# Editing a minibinder against a TnsA endonuclease domain

The target is the TnsA endonuclease N-terminal domain-containing protein of Microvirga ossetica, possibly just one domain of it: MEPGSEYEDNEAEPVILDGVRYRSRNEAKWAVFFQLIDWDAAYEKDRTGKWWVDFTIRTHDGRKVFAEVKPFITELGWPTQSIHFVTEELRLKMLDAVNRGLCDEVVLLSNGAQNYGRHDRGYIGLRPRTEPGTEDGFPAKWERVGLRAAPDGTYLYDFKPGPLPVTPEEKA

The starting design is a 72-residue minibinder: QPMSDEEFQARLDAIERDAQDLLRRHKAKAAASGSSEANNRAVEALIGDIPQDMVQSVIRQRRRLDELAAQQ

Modelled complex:
Amino acid sequence: MEPGSEYEDNEAEPVILDGVRYRSRNEAKWAVFFQLIDWDAAYEKDRTGKWWVDFTIRTHDGRKVFAEVKPFITELGWPTQSIHFVTEELRLKMLDAVNRGLCDEVVLLSNGAQNYGRHDRGYIGLRPRTEPGTEDGFPAKWERVGLRAAPDGTYLYDFKPGPLPVTPEEKA
Amino acid sequence: QPMSDEEFQARLDAIERDAQDLLRRHKAKAAASGSSEANNRAVEALIGDIPQDMVQSVIRQRRRLDELAAQQ
Repeated sequence: MEPGSEYEDNEAEPVILDGVRYRSRNEAKWAVFFQLIDWDAAYEKDRTGKWWVDFTIRTHDGRKVFAEVKPFITELGWPTQSIHFVTEELRLKMLDAVNRGLCDEVVLLSNGAQNYGRHDRGYIGLRPRTEPGTEDGFPAKWERVGLRAAPDGTYLYDFKPGPLPVTPEEKA
Repeated sequence: QPMSDEEFQARLDAIERDAQDLLRRHKAKAAASGSSEANNRAVEALIGDIPQDMVQSVIRQRRRLDELAAQQ
């Protein structure tokens, strides 16, 4: 069993929060997070054919975002464990939703604990690239996206690559 | 750019305030709806665990920004 043991337990243990039955504890974790940052995130509100989108998020500026939750673990925003959950099929169906105009943006969310907002440079998830990158592996097909905090400490939704602390390698 | 002491404390305070509000709302709904004890324990654990993860993420981000600034 290569997925994390906590995800396996969550997948077998649905959680009812505020009258909503989340099919896994990991999805419920994200729901609690969204409530704590006061985001409008509706569980399984929209469907694109066979894909029941985990969350439909409305940003403060009115954009519609489809979010999918998978139980992979990240380091510095990139998947490092349980990476088999991040598949080409998933990437293509997320791109299809945007290309068909069903949403303005898509995001892939992880196991949650390492990715809440500003963990490791503010990354929250991954967005599929519309054109391949030049590197191998996940950066070839995905880009990291993050949250931005307003000066008063509230979170602003931002699916562009988040503010990155400057490192020698990242400066060019 | 480094996070100021004021921004840091404001974010921690907001996380704690919002978590307490969410816990209060959950307990009220659980009492009214009669949800199972097992479900209530799971939800209360999430409401306790997620804010702790958020606090740790803010602490680590501040430390990382301070370290990068010191290297320049």

The site centers on a target helix carrying R25, K29, V32, F33 and L36, flanked by residues 14–18 and the loop around R118. The binder meets it with two helices. All structures and binding changes here are computed, not measured. Edits always refer to the binder, and each trial is compared with the working design, the best so far.

## Trial 1

A45E, D49E and Q61E put glutamates along helix 2. A45 and D49 have no steady target contact, while Q61 rests against target R118. Would the binder bind better or worse afterward?

Prediction: Better. E49 forms a salt bridge with target R25, E45 grazes the same arginine, and E61 has no stable partner. Acidic side chains plausibly suit this basic patch, though no single edit can be credited. All three enter the working design.

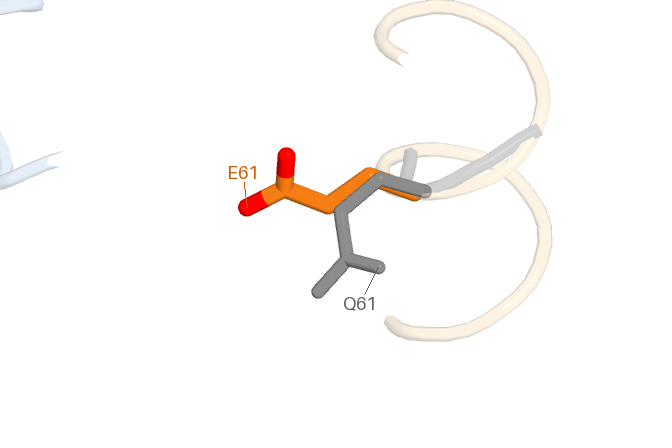
Q61E, with the old binder laid onto the new pose; close-ups show old side chains gray, new ones orange and target residues blue, though none is near enough here. In every panel, a dashed line is a polar contact in that particular model; only those that persist from model to model count as bonds in the text.

## Trial 2

In helix 1, A19 brushes target L36 and K29 forms a salt bridge with target D18. Rate A19R with K29R: helps, hurts, or neutral?

Prediction: Hurts, badly. The arginines keep those contacts, but the pose shifts, with binder R11 leaving target G153 and binder E45 pairing with target R25. The contacts do not explain so large a loss. Neither edit is kept.

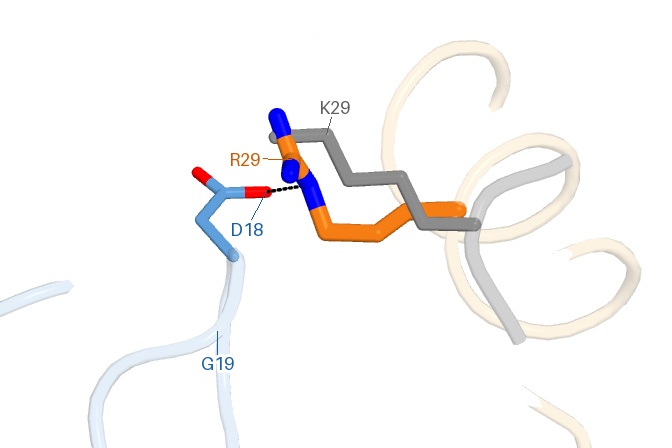
K29R beside target D18 and G19.

## Trial 3

A28E changes a helix 1 residue with no target partner. I50V shortens a helix 2 side chain lying against target K29, V32, F33, L36, A113 and Q114. Is this variant predicted to bind more strongly?

Prediction: Yes, it appears to. V50 gives up target A113 and Q114 but holds the rest, E28 makes no steady contact, and binder R11 leaves target G153. Valine may fit this largely hydrophobic surface more comfortably, although E28 could also contribute. Both edits join the working design.

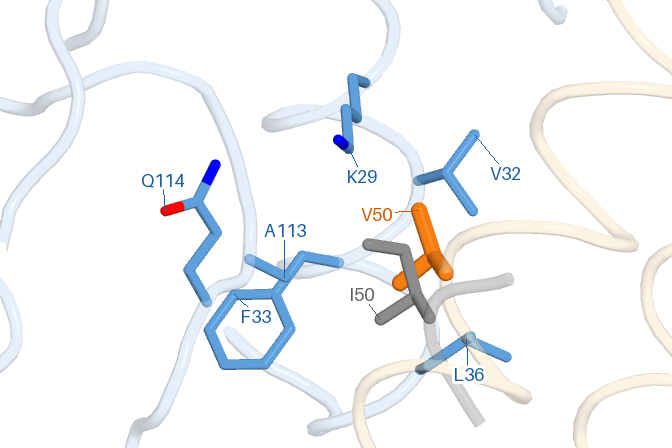
I50V among target K29, V32, F33, L36, A113 and Q114.

## Trial 4

In helix 2, L46 lies against target R25, A28 and K29, V50 covers the hydrophobic patch, and R63 has no partner. What consequence do L46G, V50I and R63E have for binding?

Prediction: Binding becomes much weaker. No reliable pose emerges, so new contacts cannot be read. Glycine removes the leucine's packing surface and tends to destabilize helices, making it a plausible but unproven culprit. The edits are discarded.

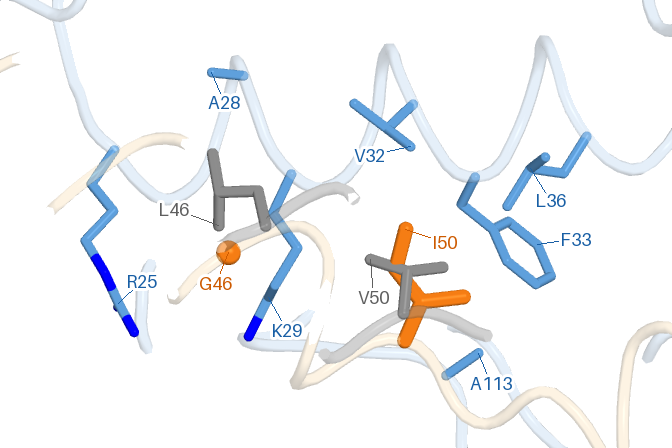
V50I and L46G with target R25, A28, K29, V32, F33, L36 and A113.

## Trial 5

V50I and R63E return, now with P51A, which replaces a helix 2 proline resting on target L36. Does this set make the binder stick better?

Prediction: No, it makes binding worse. The binder adopts a different pose, where I50 retains only target K29 and neither A51 nor E63 has a steady contact. Losing the hydrophobic cover over target V32, F33 and L36 probably matters. The working design stands.

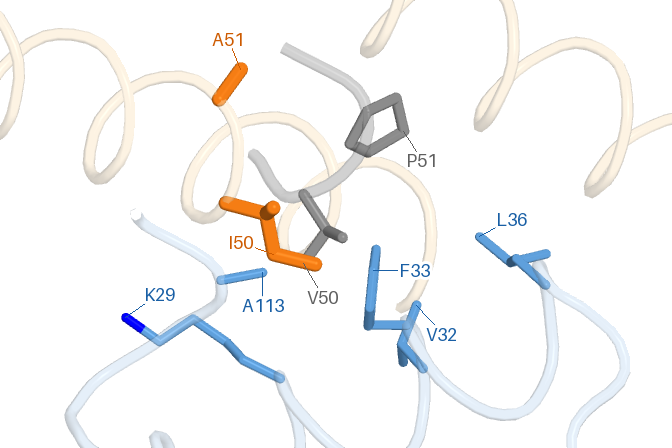
V50I and P51A with target K29, V32, F33, L36 and A113.

## Trial 6

G34 sits in the binder's loop, without target contact. In helix 2, N39 packs against target I16 and hydrogen-bonds to its backbone, and P51 touches target L36. Would binding be better or worse after G34S, N39V and P51Y?

Prediction: Much worse, apparently. The pose shifts and none of the new residues holds a contact, though binder L46 gains target V32. Valine's side chain cannot hydrogen-bond, and tyrosine may be too bulky for the proline's place. None is kept.

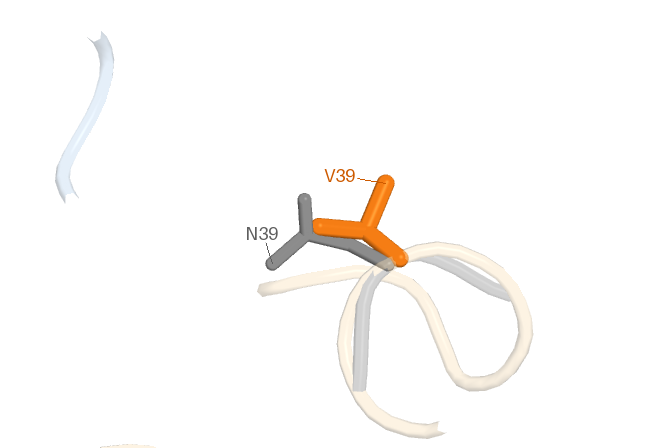
N39V, with the old binder laid onto the new pose and no target residue near enough to draw.

## Trial 7

Binder K29 in helix 1 pairs with target D18, and E45 in helix 2 now pairs with target R25. Rate the charge reversals K29E and E45R: helps, hurts, or neutral?

Prediction: Neutral. E29 still lies against target D18, and R45 sits near target R25, so both salt bridges give way to like-charge pairs. This suggests that these bridges contribute little, perhaps because flexible, charged side chains are well screened by water. The working design is unchanged.

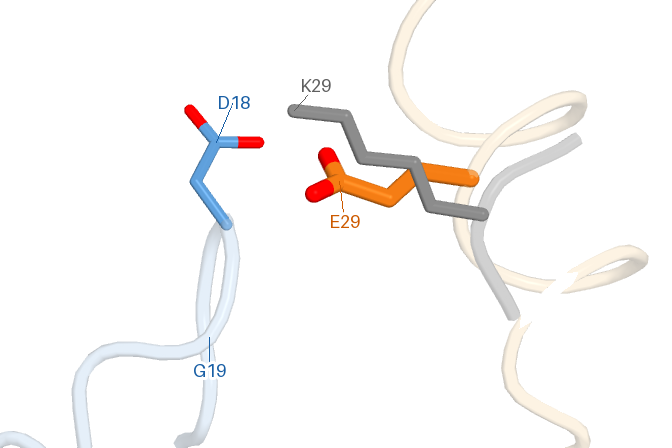
K29E beside target D18 and G19.

## Trial 8

N39I, A42E and V43F alter the start of helix 2. N39 bonds to the backbone of target I16, A42 has no partner, and V43 grazes target V15, I16 and L17. Is this variant predicted to bind more strongly?

Prediction: No, it appears to bind far more weakly. I39 touches target I16 without the hydrogen bond. E42 gains target V15 and a salt bridge to R25, while F43 reaches target L17 and V32. The pose shifts and binder K29 loses its packing on target D18. The added bulk may displace the helix, and the new contacts apparently cannot compensate. All three edits are dropped.

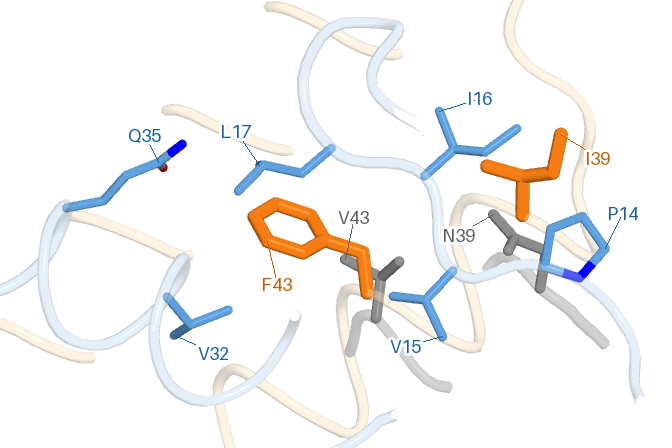
N39I and V43F with target P14, V15, I16, L17, V32 and Q35.

## Trial 9

In helix 1, I15 has no steady contact and binder R25 just reaches target Q35. In helix 2, M54 lies on target F33 and L36. What consequence do I15V, R25N and M54F have?

Prediction: Binding becomes much weaker. F54 keeps the methionine's partners in a shifted pose, while V15 and N25 make no stable contact. A rigid ring may fit less well than flexible methionine, but the contacts alone leave the loss unexplained. The set is discarded.

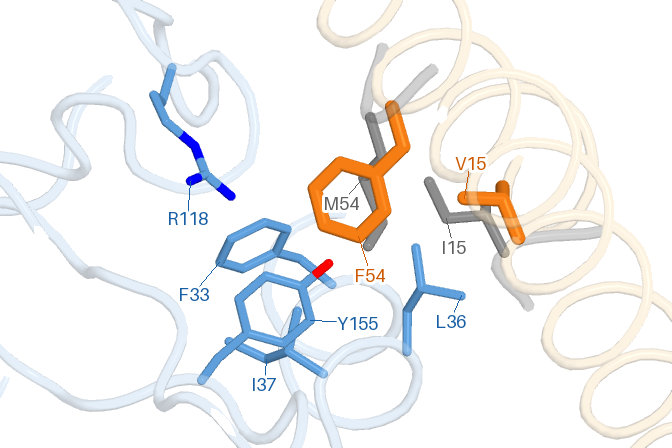
M54F and I15V with target F33, L36, I37, R118 and Y155.

## Trial 10

A38G, N39T and E61L all fall in helix 2. A38 has no partner, and N39 bonds to target I16. In the working design, E61 rests on target H119 and hydrogen-bonds to the backbone of target R118 and H119. Do these edits make the binder stick better?

Prediction: No, they make binding far worse. The pose shifts, T39 only packs against target I16, and G38 and L61 lack contacts. Losing backbone hydrogen bonds at both ends of the helix is a likely cause, and glycine may loosen the helix too. Nothing carries forward.

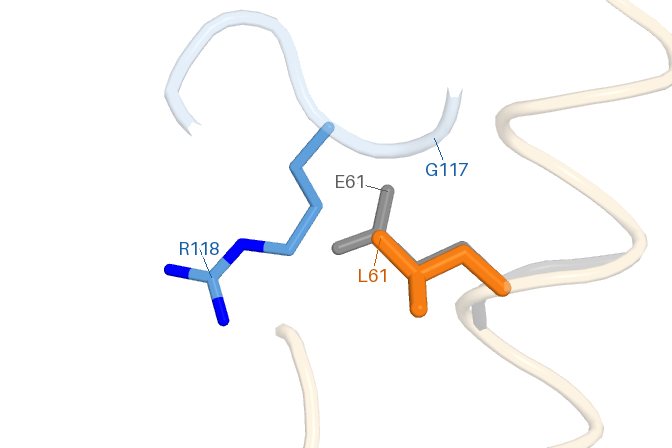
E61L near target G117 and R118, with the old binder laid onto the new pose.

## Trial 11

Along helix 2, A38 has no contact, E49 now forms a salt bridge with target K29, and M54 covers target F33 and L36. Would binding be better or worse after A38L, E49K and M54F?

Prediction: Far worse, apparently. None of the new side chains engages the target. In the shifted pose, binder R11 and I15 gain target G153 and Y155, while binder L22 and K29 lose their packing. Lysine may be repelled by target K29, and phenylalanine is again a suspect. The working design stands.

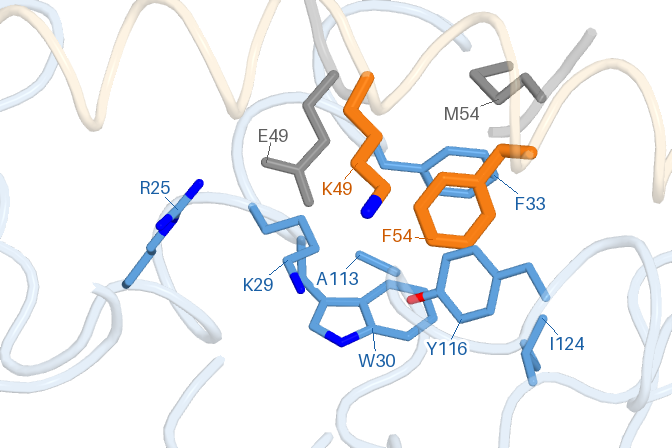
M54F and E49K with target residues including R25, K29, F33 and Y116.

## Trial 12

N39 bonds to the backbone of target I16, and V50 sits against target K29, V32, F33 and L36. Each edit lengthens a helix 2 side chain by one carbon. Rate N39Q with V50I: helps, hurts, or neutral?

Prediction: Hurts, by a wide margin. In a different pose, Q39 merely skims target I16, L17 and D18, and I50 retains only target F33. Glutamine keeps the amide but loses the hydrogen bond, suggesting that reach matters as well as chemistry. Neither edit is kept.

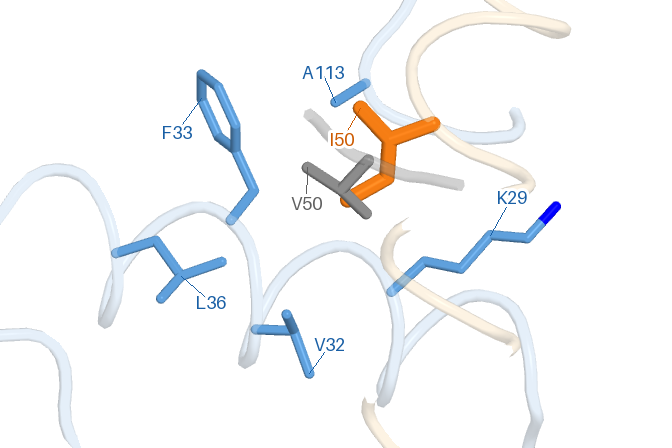
V50I with target K29, V32, F33, L36 and A113.

## Trial 13

A19L, S35V and Q71F add hydrophobic side chains to helix 1, the loop and the end of helix 2, respectively. A19 brushes target L36, and the others have no steady contact. Is this variant predicted to bind more strongly?

Prediction: No, it appears to bind much more weakly. L19 still only brushes target L36, V35 meets target I16, and F71 meets target T167 and P168. The pose shifts, with binder L46 gaining target V15 and binder M54 losing target L36. Peripheral gains may come at the expense of central packing. The edits are dropped.

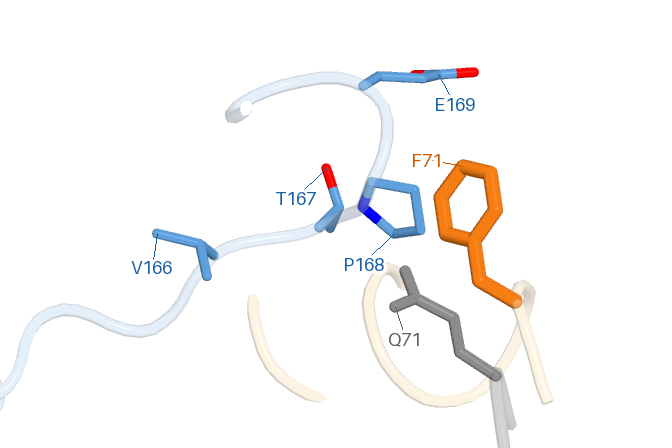
Q71F beside target V166, T167, P168 and E169.

## Trial 14

L22 in helix 1 touches target L36, and E61 in helix 2 bonds to the backbone of target R118 and H119. What consequence do L22M and E61Q have?

Prediction: Essentially none; binding is about the same. The pose shifts, M22 spreads over target V32, Q35 and L36, and Q61 hydrogen-bonds to the backbone of target D120. Each edit preserves the kind of interaction, which may explain the tolerance. The working design is unchanged.

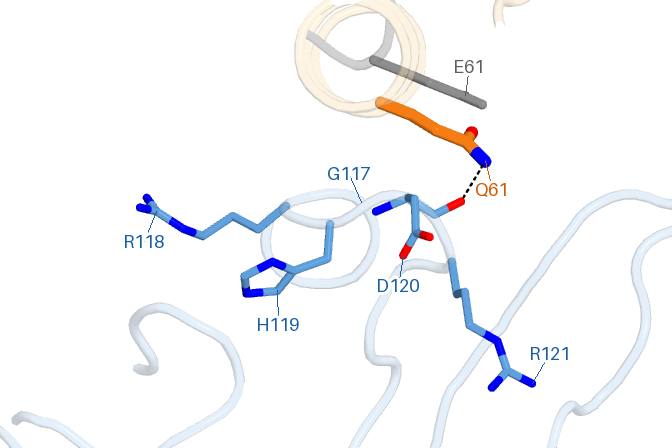
E61Q beside the target loop from G117 to R121.

## Trial 15

Late in helix 2, R60 hydrogen-bonds to target N115 and L65 rests on target H119. Do R60K and L65I make the binder stick better?

Prediction: No, binding stays roughly where it was. K60 loses the hydrogen bond, while I65 keeps the histidine contact. The bond to target N115 therefore seems dispensable. Neither edit is adopted.

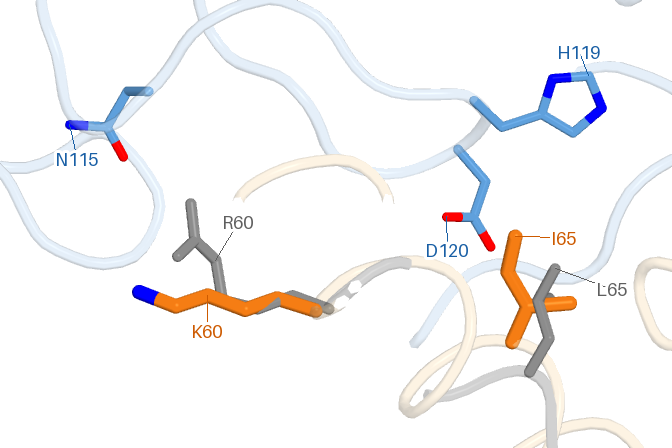
R60K and L65I with target N115, H119 and D120.

## What this target wants from a binder

The best design comes from trial 3 and carries A28E, A45E, D49E, I50V and Q61E. It has a confidently modelled interface and is predicted to bind far better than the start.

Its sequence is: QPMSDEEFQARLDAIERDAQDLLRRHKEKAAASGSSEANNRAVEELIGEVPQDMVQSVIRERRRLDELAAQQ

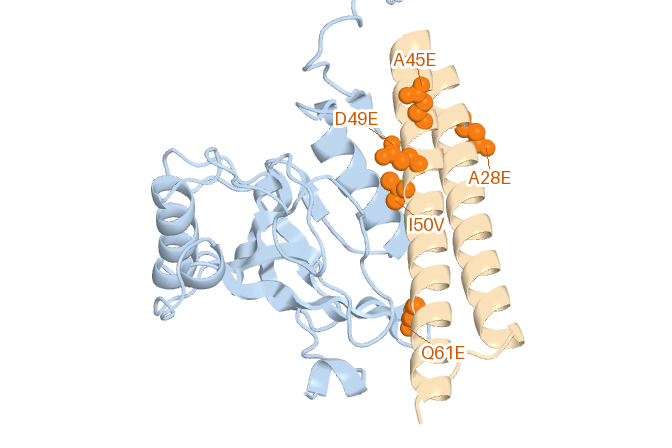
The final complex, with the target pale blue, the binder pale orange and side chains that differ from the start as orange spheres.

The predictions favor modestly sized hydrophobic side chains over the target helix bearing V32, F33 and L36: binder L46, V50, P51 and M54, supported by leucine or methionine at 22. They also favor hydrogen bonds to the target backbone on either side, from asparagine at binder position 39 to target I16, and from glutamate or glutamine at 61 to the target's R118 loop.

Binder E45, E49 and D53 complement target R25 and K29, although the salt bridges from binder positions 29 and 45 appear expendable.

The predictions argue against replacing binder N39 or P51, restoring isoleucine at 50, putting phenylalanine at 54, adding glycine to helix 2, or adding bulk just to gain contacts. Every trial combines edits, so these preferences remain inferences from patterns across variants.